# Side-chain changes in a minibinder against an Acidobacteriota protein

The target was a putative nucleic acid-binding protein from Acidobacteriota, possibly a single domain of it. Its site was mostly helical, with hydrophobic residues bordered by polar and charged ones.

Target sequence: MSGRFFLDTNIFIYSLDGTAPKKAHRALELISEGVTSGRGIISYQVVQEFFNFALRKAKTPMTIPDAEQYLRIILRPLLFLHSSEAFFGEALHVQGSHRLSWYDSLIVAAAIRAESAILYSEDLQHGQYFGRLQVKNPFL

Starting 80-residue minibinder: MSKEKIKEVLEKEFDDFLKNPEKLKEYFEKNIDEDSEAYKIFEKTAEFFIAAQEVKSEPLKKVFISLINLNLESILELIQ

The predicted pose of the binder on its target:
């Protein structure tokens, strides 16, 4: 009986990374579980950050047709649709309470708003709690 | 049908199921309880089969095939 879990942007970046096969495999396990069970969650920010990397910064940028398929098949089933004044207020509260960067505060707020038990992130501190939300680094 | 037979069919027919996912659907409807968790995982896996057929890029095709294999492993564990 696992609750919802939120997937940070690096999960999707690693899923395509042929140079880091262990991280790619672990990322694909999380994506498979998230999509298949319906318990995996991402925000618009994760989609925006992923495509900024995949279309512009990656050594071999994704083609638009490939990006469209990744969006439809992988990202869309996980997408948690929230952008509102209320959501940004929640993120500002996280920012003030925890001294995170703004973009990290947005991810944490999205995971809390989605009522996630776990936030899978490489960049936040493994084991840290935000209320009932626990950060886990899946690559350790 | 036994789980060993189901596994054998899935392994031998993988390429055919990849090209023709309706055959896989018919196979599951006949041999797996439609209300089971295994069947629910199969239904989600069908989208990955279709995606693997449509995509031209080898790196992305490998992603979809990996997701299919992970889901098939989960299905086989559930029918043991």
């Amino acid at each position: 009986m696992s609750g919802r879990f939120f997937l940070d942007t690096n999960i999707f970046i690693y899923s395509l990374d042929g140079t880091a096969p262990k991280k790619a495999h672990r990322a694909l396990e999380l994506i498979s579980e998230g999509v298949t069970s319906g318990r995996g969650i991402i925000s618009y920010q994760v989609v925006q950050e992923f495509f900024n990397f995949a279309l512009r910064k990656a050594k071999t940028p994704m083609t638009i047709p490939d990006a469209e398929q990744y969006l439809r098949i992988i990202l869309r089933p996980l997408l948690f649709l929230h952008s509102s004044e209320a959501f940004f207020g929640e993120a500002l509260h996280v920012q003030g309470s925890h001294r995170l960067s703004w973009y990290d505060s947005l991810i944490v707020a999205a995971a809390i708003r989605a009522e996630s038990a776990i936030l899978y992130s490489e960049d936040l501190q493994h084991g840290q709690y935000f209320g009932r939300l626990q950060v886990k680094n899946p690559f350790l | 049908m036994s789980k060993e037979k189901i596994k054998e069919v899935l392994e031998k027919e993988f390429d055919d199921f990849l090209k023709n996912p309706e055959k896989l659907k018919e196979y599951f409807e006949k041999n797996i309880d439609e209300d089971s968790e295994a069947y629910k995982i199969f239904e989600k896996t069908a989208e990955f089969f279709i995606a693997a057929q449509e995509v031209k890029s080898e790196p992305l095709k490998k992603v979809f095939i990996s997701l299919i294999n992970l889901n098939l492993e989960s299905i086989l564990e559930l029918i043991q």

The binder faced the site with helix 3, helix 4 and the loop between them. All structures were computed, and each mutation's effect was inferred from those predictions rather than measured. Each variant was built on and compared with the baseline, the best design up to that point.

## The contact helices and the binder's periphery

E54G+L70A decreased predicted affinity. E54 had made a hydrogen bond to target Q69 and a salt bridge with target R72, while glycine kept no stable contact. L70 had lain across target L28, E29 and S32, but the shorter alanine met target T36 instead. Either loss could have mattered, as could glycine's tendency to loosen a helix.

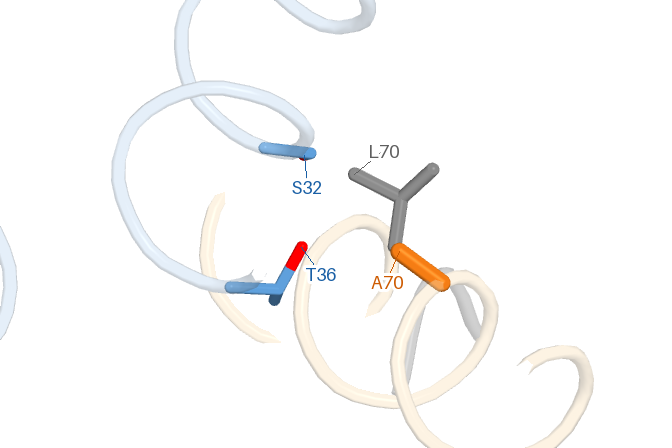
L70A near target S32 and T36, with the old binder laid onto the new pose, the old side chain gray, the new one orange and target residues blue. Here and below, any dashes link polar atoms that lie close in one sampled model; only those that persist from model to model count as bonds in the text.

Predicted affinity also fell with I41L+K44S+I79L. Leucine at 41 preserved the contact with target T36, and position 79 had no lasting target contact in either form. The clearest change was at 44, where lysine had rested against target T36 and serine hardly reached it. Lost reach was a plausible cause, though it was not isolated.

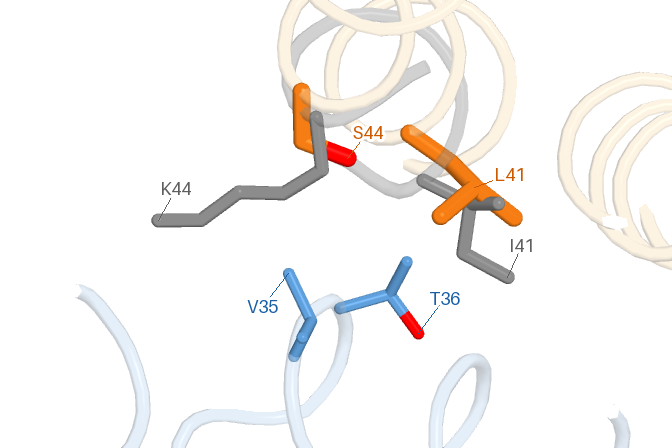
K44S and I41L beside target V35 and T36.

E47F+L67D lowered predicted affinity. E47 had only grazed target I73, whereas phenylalanine reached target V35, I73 and I74. L67 had sat against target L28, I31 and S32; aspartate kept only L28 of these and hydrogen-bonded to target H25. The pose shifted, and binder F48 left target I73. A charge in a largely nonpolar patch may have cost more than the new ring supplied.

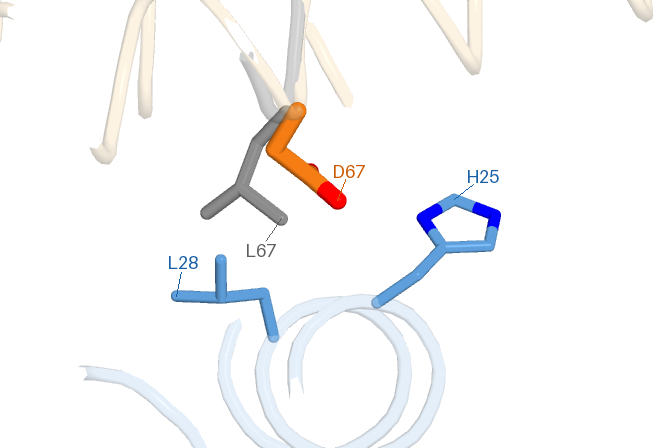
L67D with target H25 and L28, the old binder superimposed on the new pose.

K44S+F64K brought a large decrease in predicted affinity, and the binder could no longer be placed reliably. Previously, K44 had touched target T36 and F64 had covered target I73 and I74. An earlier variant containing K44S had still docked, so suspicion fell on replacing an aromatic ring with a charge beside two isoleucines.

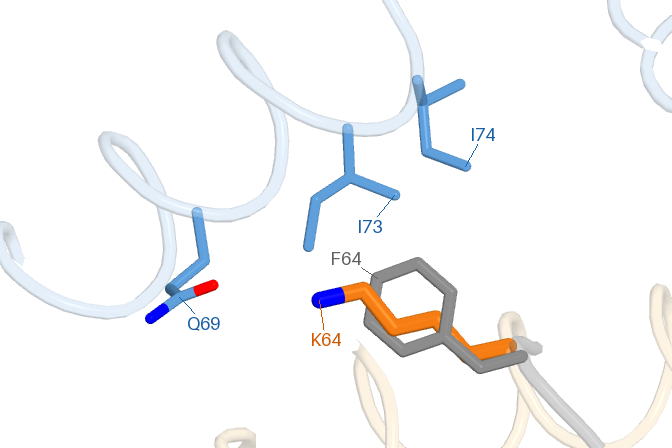
F64K with target Q69, I73 and I74.

E22Q left predicted affinity essentially unchanged. This helix 2 position engaged the target as neither glutamate nor glutamine, so removing its charge had little to act on.

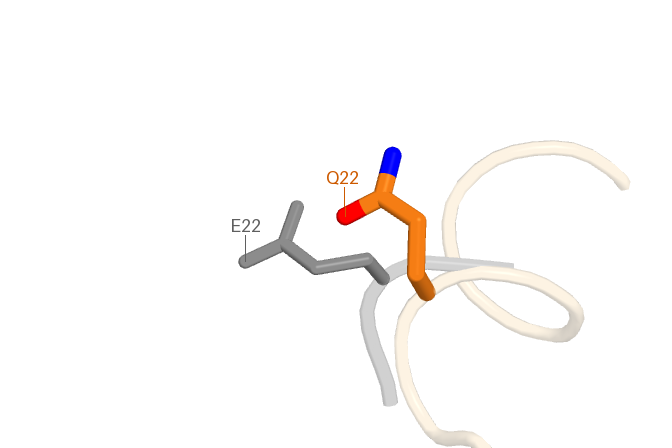
E22Q, with no target residue close enough to draw.

## The connecting loop and its neighboring helices

With S57T, predicted affinity increased. The loop serine had hydrogen-bonded to target D66. Threonine kept that bond, added one through the backbone and packed against target M62. Elsewhere, binder F48 gained target I74 and binder V55 gained target D66, although binder N71 lost its bond to target T36. The extra methyl group may have helped seat the loop, and S57T entered the baseline.

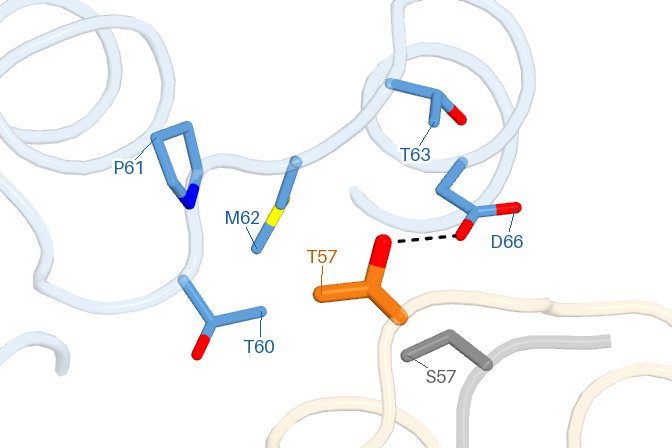
S57T among target T60, P61, M62, T63 and D66.

E54K+N71M raised predicted affinity. Lysine gave up glutamate's hydrogen bond to target Q69 and only brushed target D66 and Q69. At 71, methionine traded a hydrogen bond to target S32 for packing on target T36, whose methyl group offers a nonpolar surface. Binder K44 switched to bonding with the backbone of target V35, and binder L67 reached target I74, while binder T57 left target M62. Better packing may have outweighed the lost polar bonds, but neither mutation was tested alone. Both were carried forward.

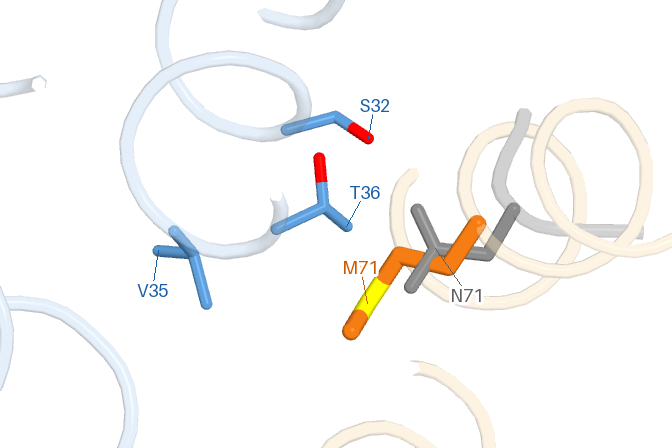
N71M next to target S32, V35 and T36.

S66T made no appreciable difference to predicted affinity. In helix 4, threonine turned serine's glancing contact with target L28 into packing, but binder V63 lost target L16 and binder P59 lost target T60. The changes may have canceled out, and serine stayed.

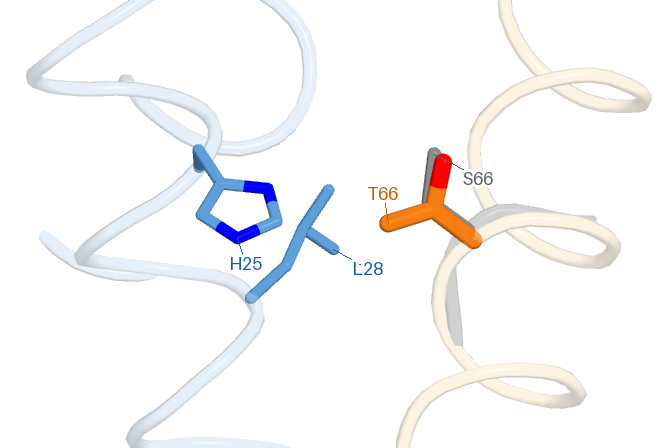
S66T beside target H25 and L28.

Predicted affinity dropped sharply with T57S+F64T+M71W, which yielded no trustworthy pose. In the baseline, T57 had bonded to target D66, F64 had covered target I73 and I74, and M71 had met target T36. Threonine was probably too small to replace the ring at 64, and tryptophan may have crowded position 71. This was another lost pose involving F64, again with other mutations present.

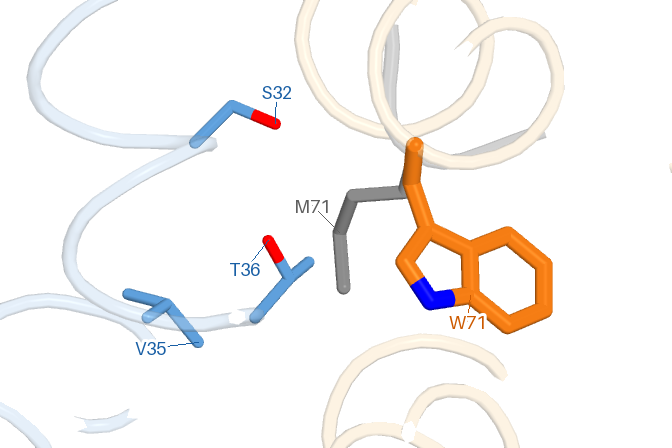
M71W with target S32, V35 and T36.

K44N+S66R caused a large fall in predicted affinity. Asparagine lost lysine's hydrogen bond to the backbone of target V35 and scarcely touched target T36. Arginine packed on target L28, which serine had only skimmed, while binder V55 came away from target D66 and Q69. Shortening residue 44 again accompanied a decrease, but these contacts did not fully explain its size.

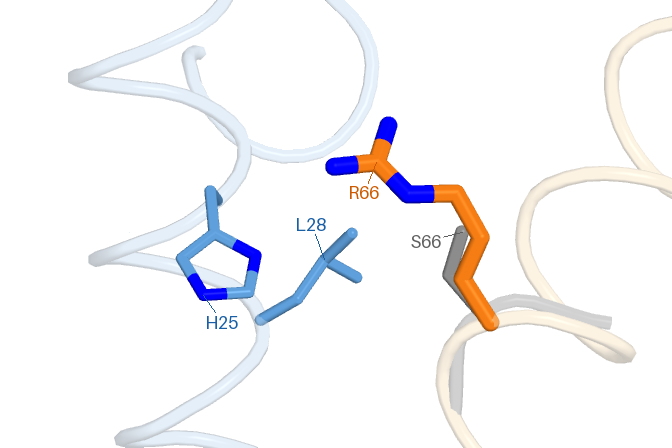
S66R near target H25 and L28.

## Position 48 and the approach to target D66

F48Y held predicted affinity about level. Phenylalanine, in helix 3, had contacted target V35, I73 and I74. Tyrosine kept both isoleucines, lost the valine and added a hydrogen bond to the backbone of target I73. Either aromatic ring appeared to serve, and F48 remained in the baseline.

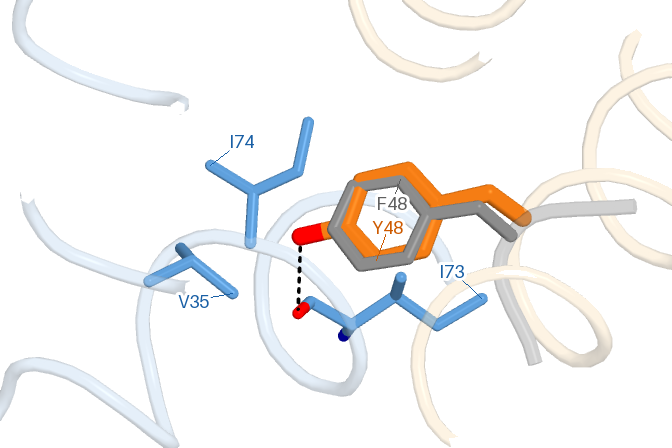
F48Y against target V35, I73 and I74.

Predicted affinity hardly moved with K56Q. Both loop residues made a backbone hydrogen bond to target D66, an interaction that needs no particular side chain. Glutamine added packing on target P65, but neighboring binder V55 lost target D66 and Q69. The mutation was not adopted at this point.

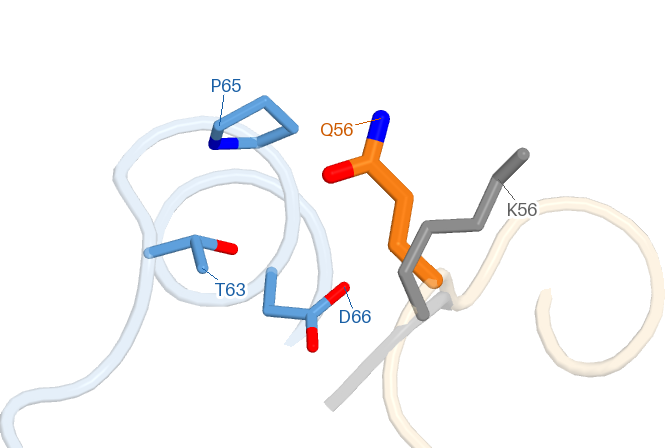
K56Q with target T63, P65 and D66.

K54R gave much the same predicted affinity as the baseline. Arginine, like lysine, lay only loosely against target D66 and Q69. Exchanging one long positive side chain for another created no new interaction, so lysine was retained.

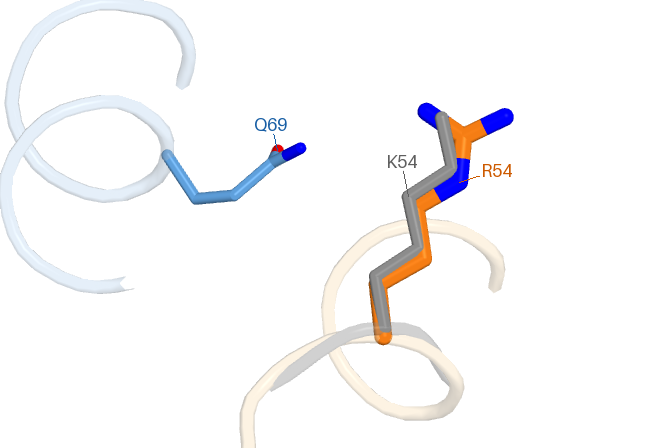
K54R beside target Q69.

For F48R, predicted affinity decreased. Arginine still packed on target I73 and bonded to its backbone, as tyrosine had, but it lost phenylalanine's contacts with target V35 and I74. Binder L67 also left target L28. Since tyrosine had given up target V35 without penalty, the likelier problems were the uncovered target I74 and a charge in place of an aromatic ring.

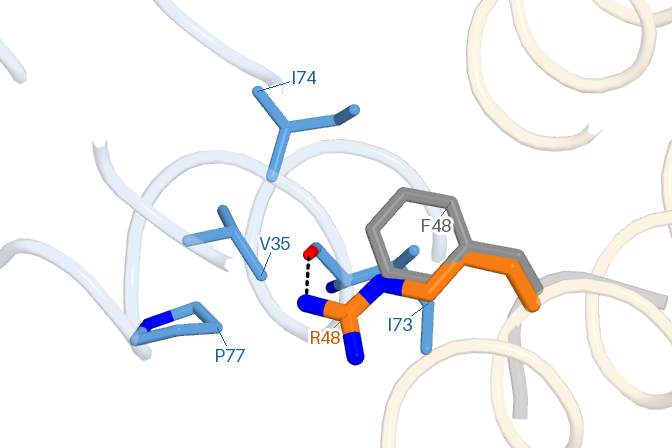
F48R near target V35, I73, I74 and P77.

V55I+K56Q+T57S increased predicted affinity. Valine had touched target D66 and Q69, while isoleucine packed only on the latter. Positions 56 and 57 kept their backbone bonds to target D66, although serine lacked threonine's additional hydrogen bond. Binder F64 gained target Y70.

K56Q alone had been neutral, and threonine had earlier beaten serine at 57, so the benefit may have come from I55 or from how the loop residues fitted together. The contacts did not settle this. All three mutations joined the baseline.

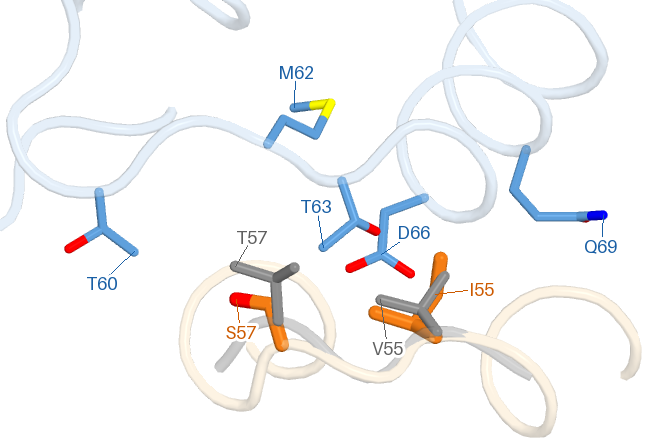
T57S and V55I with target T60, M62, T63, D66 and Q69.

## The hydrophobic face and the scaffold behind it

A51W+V63M+M71N decreased predicted affinity by a large margin. A51 had touched only target I73, whereas tryptophan spread over target D66, Q69, Y70 and I73. Methionine at 63 added target L28 and Y70 to valine's contact with target L16. Asparagine at 71 exchanged packing on target T36 for a hydrogen bond to target S32.

Meanwhile, binder F48 lost target V35 and binder I55 lost target Q69. The larger side chains may have overfilled the interface, and undoing N71M may have contributed. Touching more of the target did not guarantee a better fit.

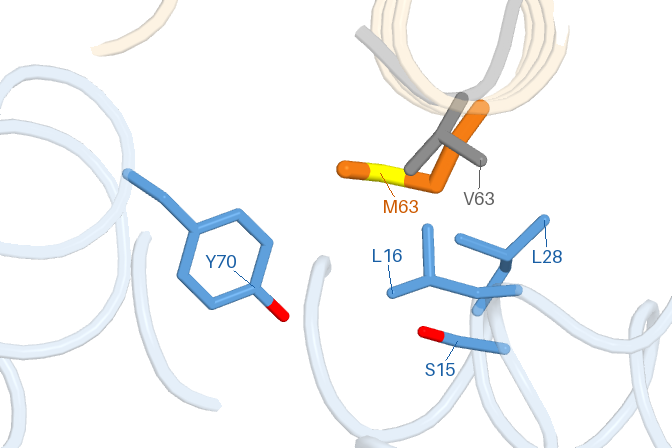
V63M among target S15, L16, L28 and Y70.

L24A reduced predicted affinity. Neither residue at this helix 2 position had a persistent target contact, so the interface offered no explanation. Trimming a leucine could have weakened the binder's own packing.

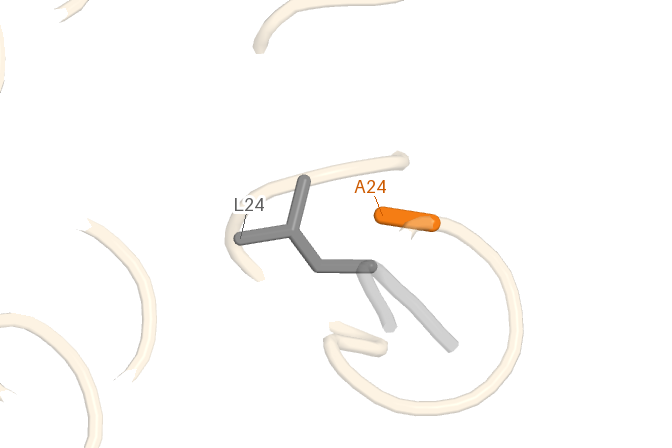
L24A, with no target residue within drawing range.

Predicted affinity went down with K54M+F64W+L67M. K54 had by then been packing on target Q69, close to the like charge of target R72; methionine removed that charge but made only faint contact with target D66 and Q69. Tryptophan kept the contacts of F64 with target Y70, I73 and I74 and added target Q69. Methionine at 67 retained target L28, I31 and S32 but lost target I74.

Binder F48, A51 and L60 also lost target V35, I73 and M62, respectively. All the replacements were hydrophobic, which suggested that shape mattered as well as chemistry.

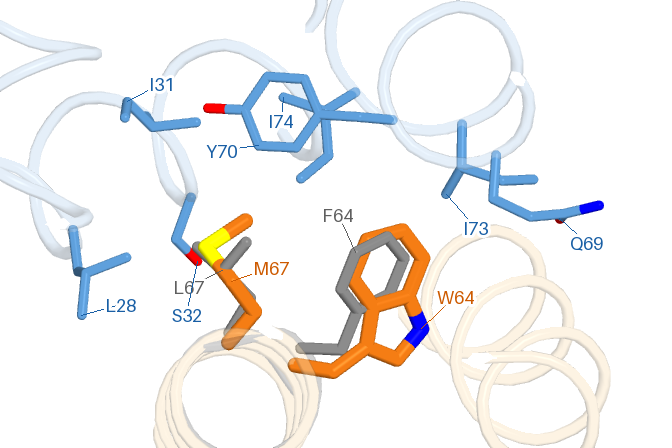
F64W and L67M with target L28, I31, S32, Q69, Y70, I73 and I74.

E47Y+F48P produced a steep decrease in predicted affinity. Tyrosine did not maintain even glutamate's marginal contact with target I73. Proline kept target I73 but lost phenylalanine's hold on target V35 and I74. Lacking a backbone NH, proline may also have distorted helix 3.

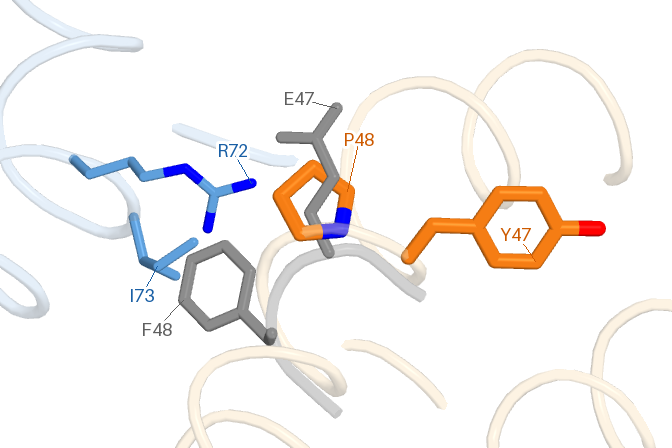
F48P and E47Y near target R72 and I73, with the old binder overlaid on the new pose.

## What this target wants from a binder

The best design overall came from the V55I+K56Q+T57S variant. It differed from the start by E54K+V55I+K56Q+N71M, with position 57 back at serine. Its interface was confidently modelled, and its predicted affinity was far higher than the starting design's.

Final sequence: MSKEKIKEVLEKEFDDFLKNPEKLKEYFEKNIDEDSEAYKIFEKTAEFFIAAQKIQSEPLKKVFISLINLMLESILELIQ

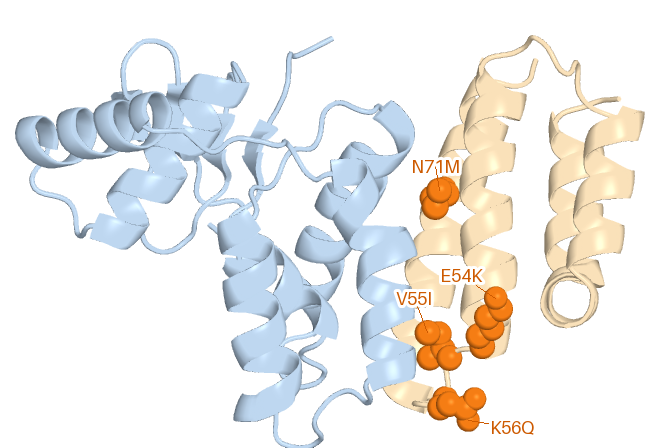
The whole final complex, with the target pale blue, the binder pale orange and side chains that differ from the start as orange spheres.

The predictions favored a well-fitted hydrophobic center around target I73 and I74. On the binder, this meant phenylalanine or tyrosine at 48, phenylalanine at 64, and leucine at 67, which also reached target L28, I31 and S32. Small A51 and binder L60, V63 and L70 completed that face. Only position 48 among these was varied alone, so the other preferences were less certain.

At one edge, the predictions favored a long lysine at 44 and methionine at 71, near target V35 and T36. At the other, they favored backbone hydrogen bonds from binder 56 and 57 to target D66, with I55 against target Q69. Serine or threonine suited 57 depending on context. Lysine and arginine performed alike at 54, and the original salt bridge to target R72 was dispensable.

The predictions argued against a charge or proline at 48 and against trimming L24, even though it lay off the interface. With less certainty, because the mutations came in combinations, they also disfavored charges at 64 or 67, shorter residues at 44, 64 or 70, and extra bulk at 51, 63 or 64.